Researcher: A loop tyrosine, touched by both helices of a 64-residue minibinder, marks this site on Bacillus mycoides adenine phosphoribosyltransferase.

Target: MDFKQHIAIVPDYPKEGIVFKDITPLMNDGKAYKAATDAIVEYANKRDIDVVVGPEARGFIIGCPVSYALEVGFAPVRKLGKLPREVITVDYGKEYGTDVLTIHKDAIKPGQRVLITDDLLATGGTIEATIKLVEELGGVVAGIAFLVELTYLDGRKMLDGYDVLVLEKY

Starting binder: NEMEEILLRMDALAYDYIRDMEDAAEDGVPVIDPSGKLNPNSEAGRIMIRLNELLARQKYLESQ

In silico complex, binder last:
Amino acid sequence: MDFKQHIAIVPDYPKEGIVFKDITPLMNDGKAYKAATDAIVEYANKRDIDVVVGPEARGFIIGCPVSYALEVGFAPVRKLGKLPREVITVDYGKEYGTDVLTIHKDAIKPGQRVLITDDLLATGGTIEATIKLVEELGGVVAGIAFLVELTYLDGRKMLDGYDVLVLEKY
Amino acid sequence: NEMEEILLRMDALAYDYIRDMEDAAEDGVPVIDPSGKLNPNSEAGRIMIRLNELLARQKYLESQ
Repeated sequence: MDFKQHIAIVPDYPKEGIVFKDITPLMNDGKAYKAATDAIVEYANKRDIDVVVGPEARGFIIGCPVSYALEVGFAPVRKLGKLPREVITVDYGKEYGTDVLTIHKDAIKPGQRVLITDDLLATGGTIEATIKLVEELGGVVAGIAFLVELTYLDGRKMLDGYDVLVLEKY
Repeated sequence: NEMEEILLRMDALAYDYIRDMEDAAEDGVPVIDPSGKLNPNSEAGRIMIRLNELLARQKYLESQ
């Protein structure tokens, strides 16, 4: 399926000069959303996945249907303070400040094979931080899946050595 | 060149902005304060402040 027909191009959003790629029409089209989910499930079925992990909020939207179809668990990654119970943390710097991401300490057991999902690969900061959380718990990142890669931001370099699926590229 | 770098950084910041705005948890910290100014205590506010700085730099470079 050509997923680009379900991605809106929004000029000058959120600011003048930006050409924003909005994936919400894809999520709102049941056939396109199913086709994207099925492609990720097919990818995951080749990799013996034990658990799906995704950062908030759109990594949940991508990962939860995949987790359901695979009959495996889903573990959320959220900003500091948003998950109850014991977490582990990772800091990562942004040009506008430092963010802290968390996952439950019991989300992944050592040796479990993890699929990480998110909607879009930009510069790679979020996915790099998510990988660190998974590996700190002893998980094996067996695959990483995105709907969209913004190739001109070169986030793929962060993922050298990992297996990555991308459904559409800009 | 500097113009191309500014465009890439603005593009990347746009996606960080959307992610923060779509999260359920601005946790009562408004992006715009009561005086109508961007709030640096908000992550979305800080992103927008940075976008404005990059846009101003871009317009300066275009004028040369």

Modeller: None of these binders has been made or assayed, so structures and outcomes alike are predictions. Each trial alters the baseline, the best binder so far.

Researcher: Binder Glu22 packs against target Arg58 and forms a salt bridge with it. What does glutamate 22 to asparagine do?

Modeller: Computed binding holds steady, so the baseline stays. Asparagine only grazes Arg58, suggesting the bridge is dispensable.

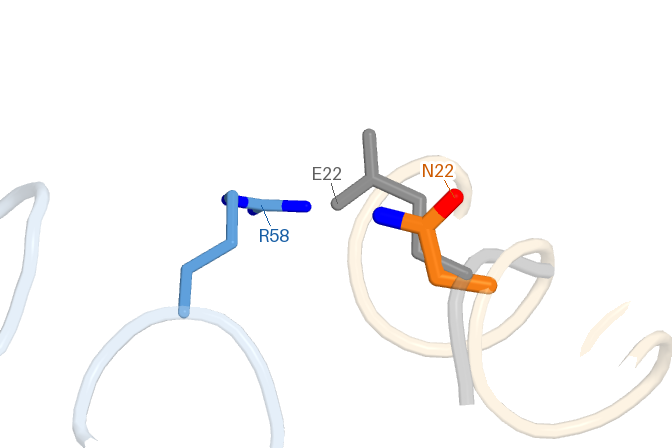
Glutamate 22 to asparagine near target Arg58, with the old side chain gray, the new orange and the target blue. Throughout, dashed lines are the polar contacts of just the one model drawn; the discussion ignores those that don't recur across predictions.

Researcher: And arginine 46 to phenylalanine with leucine 54 to lysine? The arginine hydrogen-bonds to target Tyr96's backbone; the leucine brushes Glu95.

Modeller: The pair ranks lower, with no reliable placement. Losing that hydrogen bond may contribute.

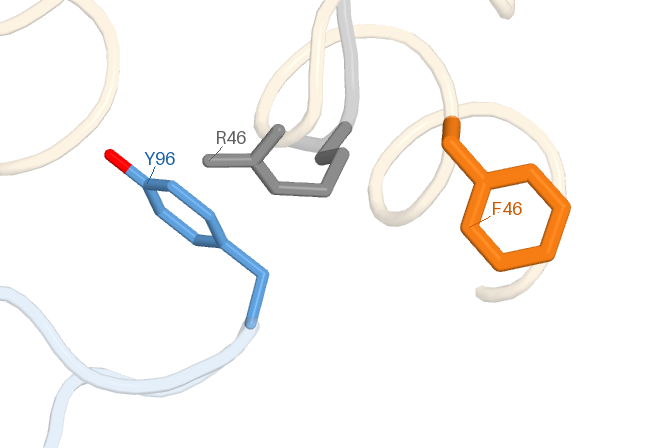
Arginine 46 to phenylalanine near target Tyr96.

Researcher: What about isoleucine 47 to tryptophan with arginine 50 to histidine? The isoleucine touches target Tyr96, and the arginine bridges to Glu95.

Modeller: They are predicted to weaken binding. The pose is uncertain, but crowding or lost charge could be responsible.

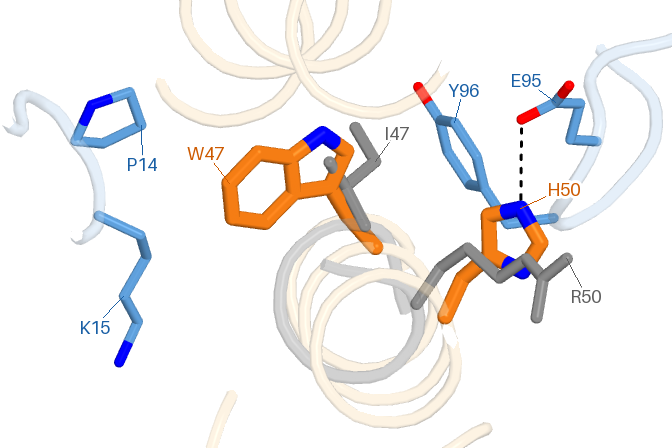
Isoleucine 47 to tryptophan and arginine 50 to histidine near target Glu95 and Tyr96.

Researcher: Arginine 19 to asparagine with glutamate 43 to aspartate? The arginine engages target Asp118, Asp119 and Glu56's backbone; the glutamate, Lys79 and Tyr96.

Modeller: The rank is similar. Asparagine hydrogen-bonds to target Arg58, and aspartate keeps Lys79. New bridges to target Lys82 may offset the losses.

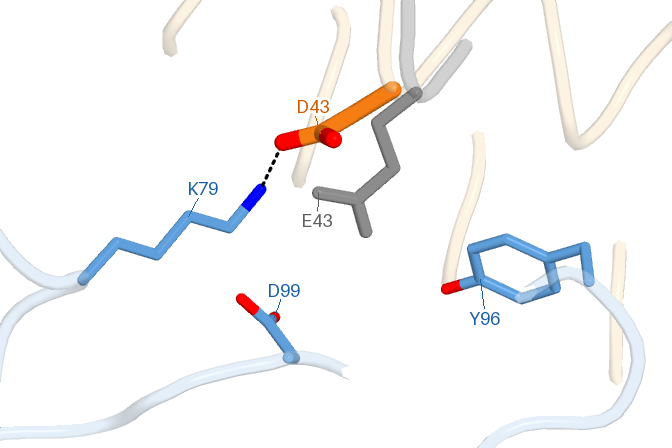
Glutamate 43 to aspartate near target Lys79 and Tyr96.

Researcher: With those contacts restored, what about arginine 19 to glutamine alone?

Modeller: It is level by the score. Glutamine keeps the backbone bond, and binder Glu26 gains a bridge to target Lys82, perhaps compensating for the missing charge.

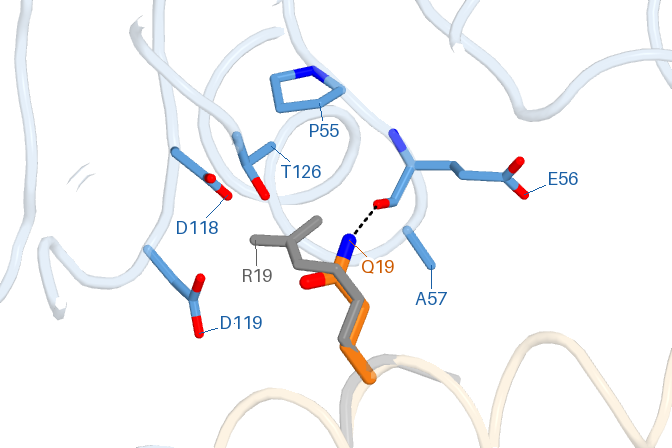
Arginine 19 to glutamine near target Glu56, Asp118 and Asp119.

Researcher: Binder Asp20 pairs with target Lys79. How does aspartate 20 to glutamate fare?

Modeller: It is predicted to boost binding greatly and becomes the baseline. Glutamate bridges both target Lys79 and Lys94 and hydrogen-bonds to Tyr96, taking over contacts from binder Asp16. Its extra methylene probably supplies the reach.

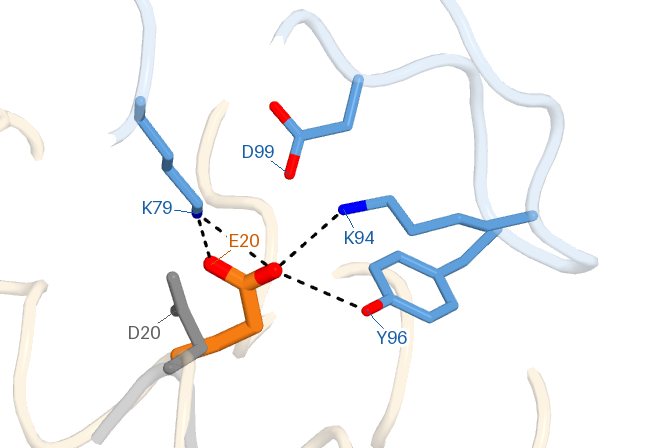
Aspartate 20 to glutamate near target Lys79, Lys94 and Tyr96.

Researcher: Tyrosine 17 to arginine with glutamate 26 to aspartate? The tyrosine rests on target Pro14; the glutamate bridges Arg78 and Lys82.

Modeller: Computed binding goes down sharply, with no dependable pose. Losing ring packing or the acid's reach might explain it.

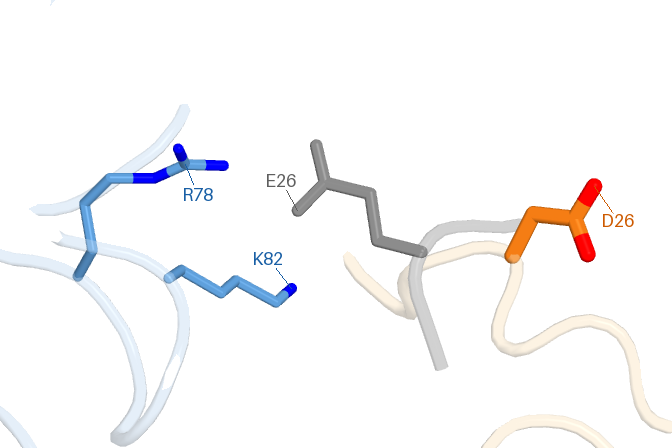
Glutamate 26 to aspartate, overlaid on the earlier pose, near target Arg78 and Lys82.

Researcher: Arginine 46 to alanine with arginine 50 to glutamine? These arginines hold target Tyr96's backbone and Glu95, respectively.

Modeller: That variant is inferior by the score. Alanine scarcely reaches Tyr96, while glutamine touches both residues without a salt bridge. Binder Leu8 also loses its packing, so several losses may add up.

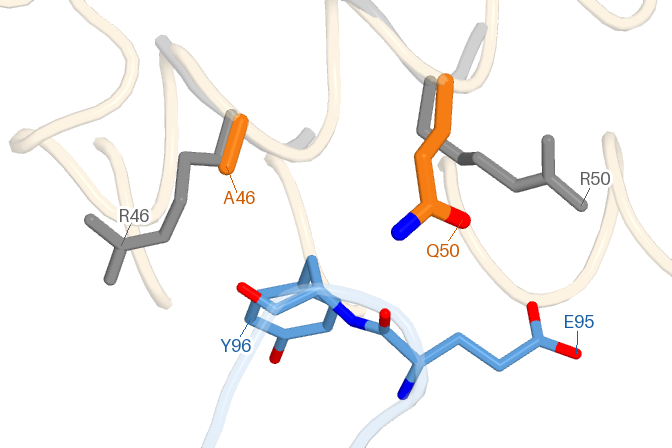
Arginine 46 to alanine and arginine 50 to glutamine near target Glu95 and Tyr96.

Researcher: Binder Met10 lies against target Ile18. What about methionine 10 to arginine?

Modeller: The ranking hardly moves. Arginine keeps Ile18 and hydrogen-bonds to target Gly17's backbone, possibly balanced by binder Ala12 leaving target Leu153.

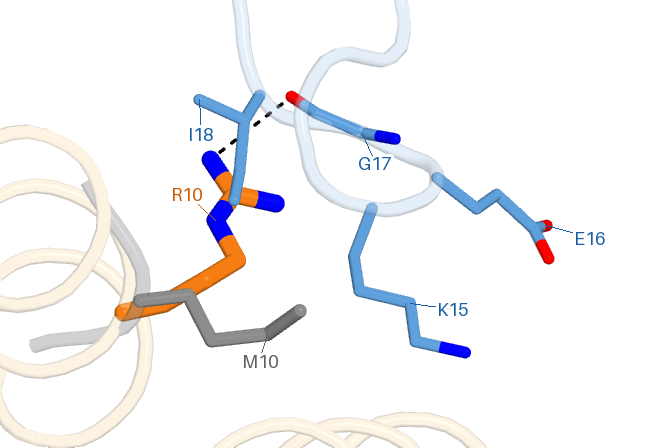
Methionine 10 to arginine near target Gly17 and Ile18.

Researcher: Isoleucine 18 to methionine with asparagine 52 to aspartate? The isoleucine contacts target Tyr13 and Phe20; the asparagine hydrogen-bonds to Lys15.

Modeller: Predicted binding is essentially unchanged. Methionine touches both rings, and aspartate bridges to Lys15, while binder Arg19 loses target Asp119, plausibly an even trade.

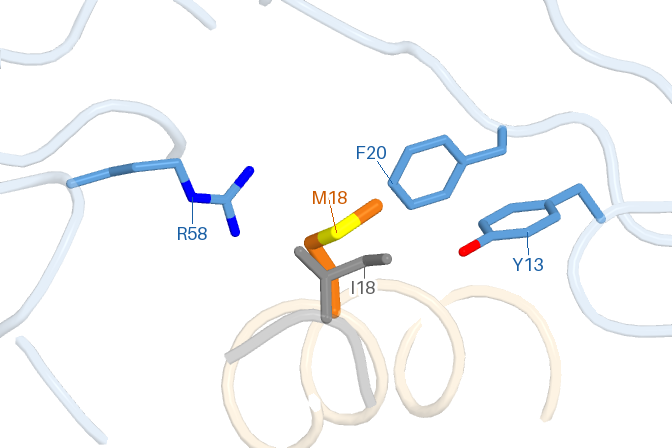
Isoleucine 18 to methionine near target Tyr13 and Phe20.

Researcher: And methionine 10 to tryptophan with arginine 19 to leucine? The methionine meets target Ile18; the arginine, Glu56, Asp118 and Asp119.

Modeller: This ranks far lower and cannot be placed confidently. A bulky ring against the loop or a nonpolar group among acids could be at fault.

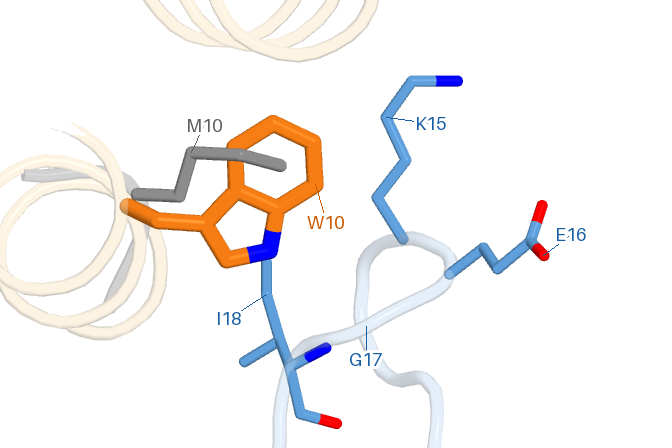
Methionine 10 to tryptophan near target Gly17 and Ile18.

Researcher: Isoleucine 18 to serine with aspartate 23 to threonine? The isoleucine touches target Tyr13 and Phe20; the aspartate bridges Lys79 and Lys82, close to Glu56.

Modeller: Together they are predicted to strengthen binding, and both carry forward. Serine keeps Phe20 and hydrogen-bonds to target Arg58, while threonine bonds to Lys82. Less repulsion from Glu56 may help, though neither substitution is isolated.

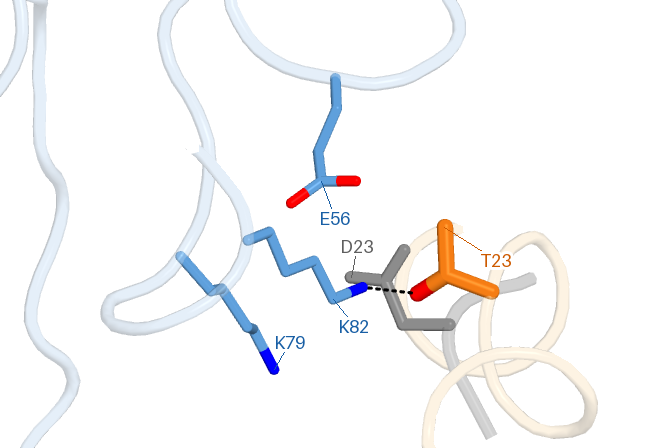
Aspartate 23 to threonine near target Glu56, Lys79 and Lys82.

Researcher: What of methionine 10 to arginine with isoleucine 47 to alanine? The old residues lean on target Ile18 and Tyr96, respectively.

Modeller: The combination ranks higher and becomes the baseline. Both contacts persist, arginine bonds to target Gly17's backbone, and binder Glu20 regains the Tyr96 contacts it lost in the previous trial. Arginine alone was neutral on an earlier baseline, so alanine may help by giving Tyr96 room.

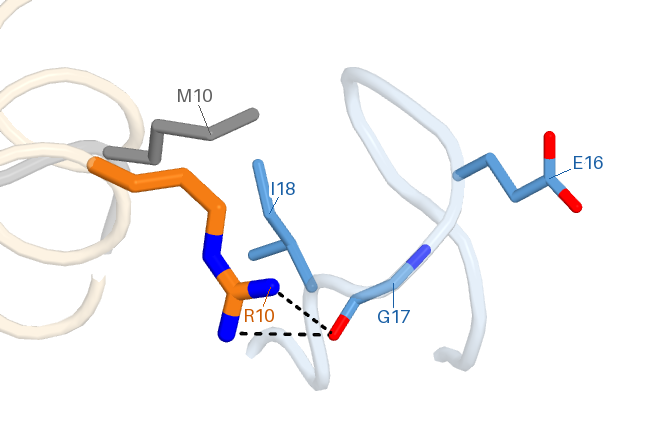
Methionine 10 to arginine near target Glu16, Gly17 and Ile18.

Researcher: Binder Arg9 forms a salt bridge with target Glu95. Arginine 9 to proline?

Modeller: That is predicted to diminish binding. Proline hardly contacts Glu95 and, lacking a backbone amide hydrogen, may also disturb the helix.

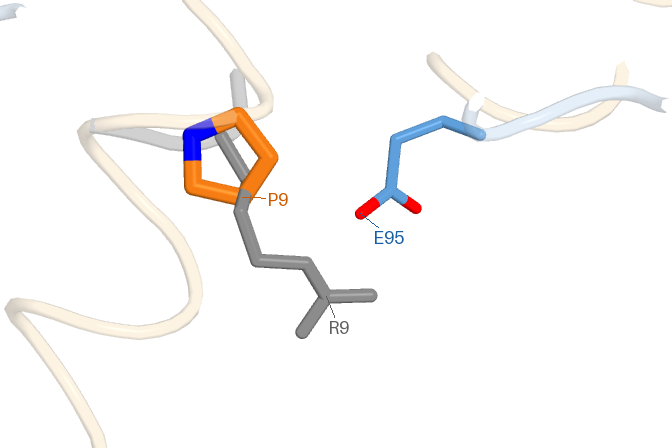
Arginine 9 to proline near target Glu95.

Researcher: Binder Ala47 sits against target Tyr96. What happens with alanine 47 to leucine?

Modeller: Computed binding goes down steeply. Leucine finds no lasting contact, and binder Asp16 and Glu20 both lose Tyr96. The larger side chain probably dislodges that ring, although earlier baselines accommodate the differently branched isoleucine.

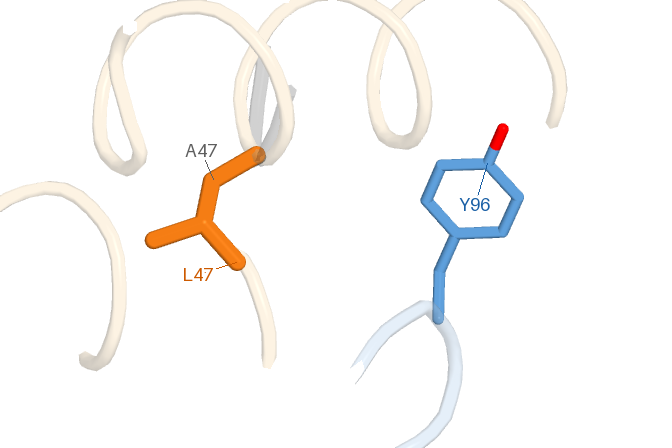
Alanine 47 to leucine near target Tyr96.

Researcher: Arginine 9 to lysine with serine 18 to asparagine? The arginine pairs with target Glu95, and the serine touches Phe20.

Modeller: They tie with the baseline, which stays. Both contacts survive, which may explain the tie; asparagine's added hydrogen bonds to target Tyr13 and Arg58 bring no evident gain.

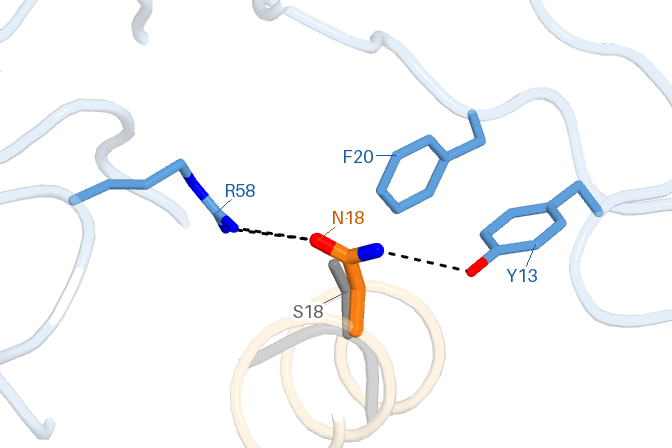
Serine 18 to asparagine near target Tyr13, Phe20 and Arg58.

Researcher: Binder Tyr15 nestles among target Phe20, Leu120 and Leu150 and hydrogen-bonds to Lys21's backbone. Tyrosine 15 to tryptophan?

Modeller: It is far inferior by the score. Tryptophan keeps the hydrophobic contacts but loses the hydrogen bond, suggesting this pocket suits tyrosine's hydroxyl and smaller ring.

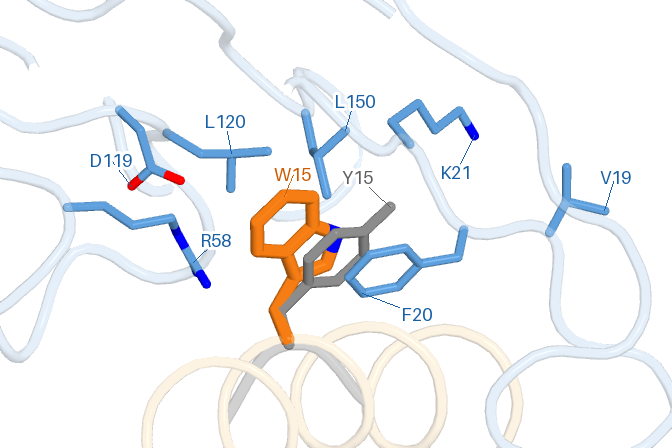
Tyrosine 15 to tryptophan near target Phe20, Lys21, Leu120 and Leu150.

Researcher: Binder Leu8 contacts target Tyr152 and Leu153. How about leucine 8 to isoleucine?

Modeller: It ranks about the same and is not kept. Isoleucine retains only Leu153, so this position's contact with Tyr152 seems to matter little.

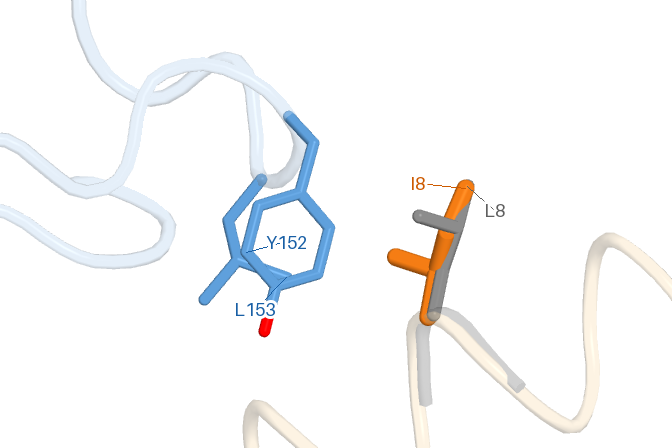
Leucine 8 to isoleucine near target Tyr152 and Leu153.

Researcher: Which design leads overall?

Modeller: The one combining methionine 10 to arginine, isoleucine 18 to serine, aspartate 20 to glutamate, aspartate 23 to threonine and isoleucine 47 to alanine. It ranks far higher than the start, with a confidently predicted interface.

Final binder: NEMEEILLRRDALAYDYSREMETAAEDGVPVIDPSGKLNPNSEAGRAMIRLNELLARQKYLESQ

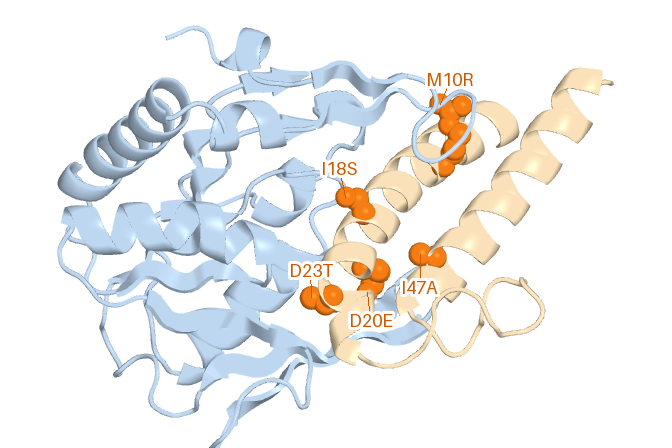
The final complex, with the target pale blue, the binder pale orange and side chains that differ from the start as orange spheres.

Researcher: So what does this target want from a binder?

Modeller: On the first helix, the predictions favor tyrosine at 15, combining hydrophobic packing with a backbone hydrogen bond, and glutamate at 20, long enough to reach target Lys79, Lys94 and Tyr96. Arginine or lysine at 9 suits target Glu95. On the second helix they favor alanine at 47 beside target Tyr96, flanked by arginines at 46 and 50, though the evidence for those arginines comes from paired substitutions. The same caution applies to arginine at 10, tyrosine at 17, a small polar residue at 18, threonine at 23 and glutamate at 26.

Binder positions 8 and 22 tolerate the modest changes tried, and 19 accepts neutral polar side chains in the starting design, so a salt bridge is not automatically essential. The predictions argue against proline at 9, tryptophan at 15 and leucine at 47, and, less directly, against combining tryptophan at 10 with leucine at 19.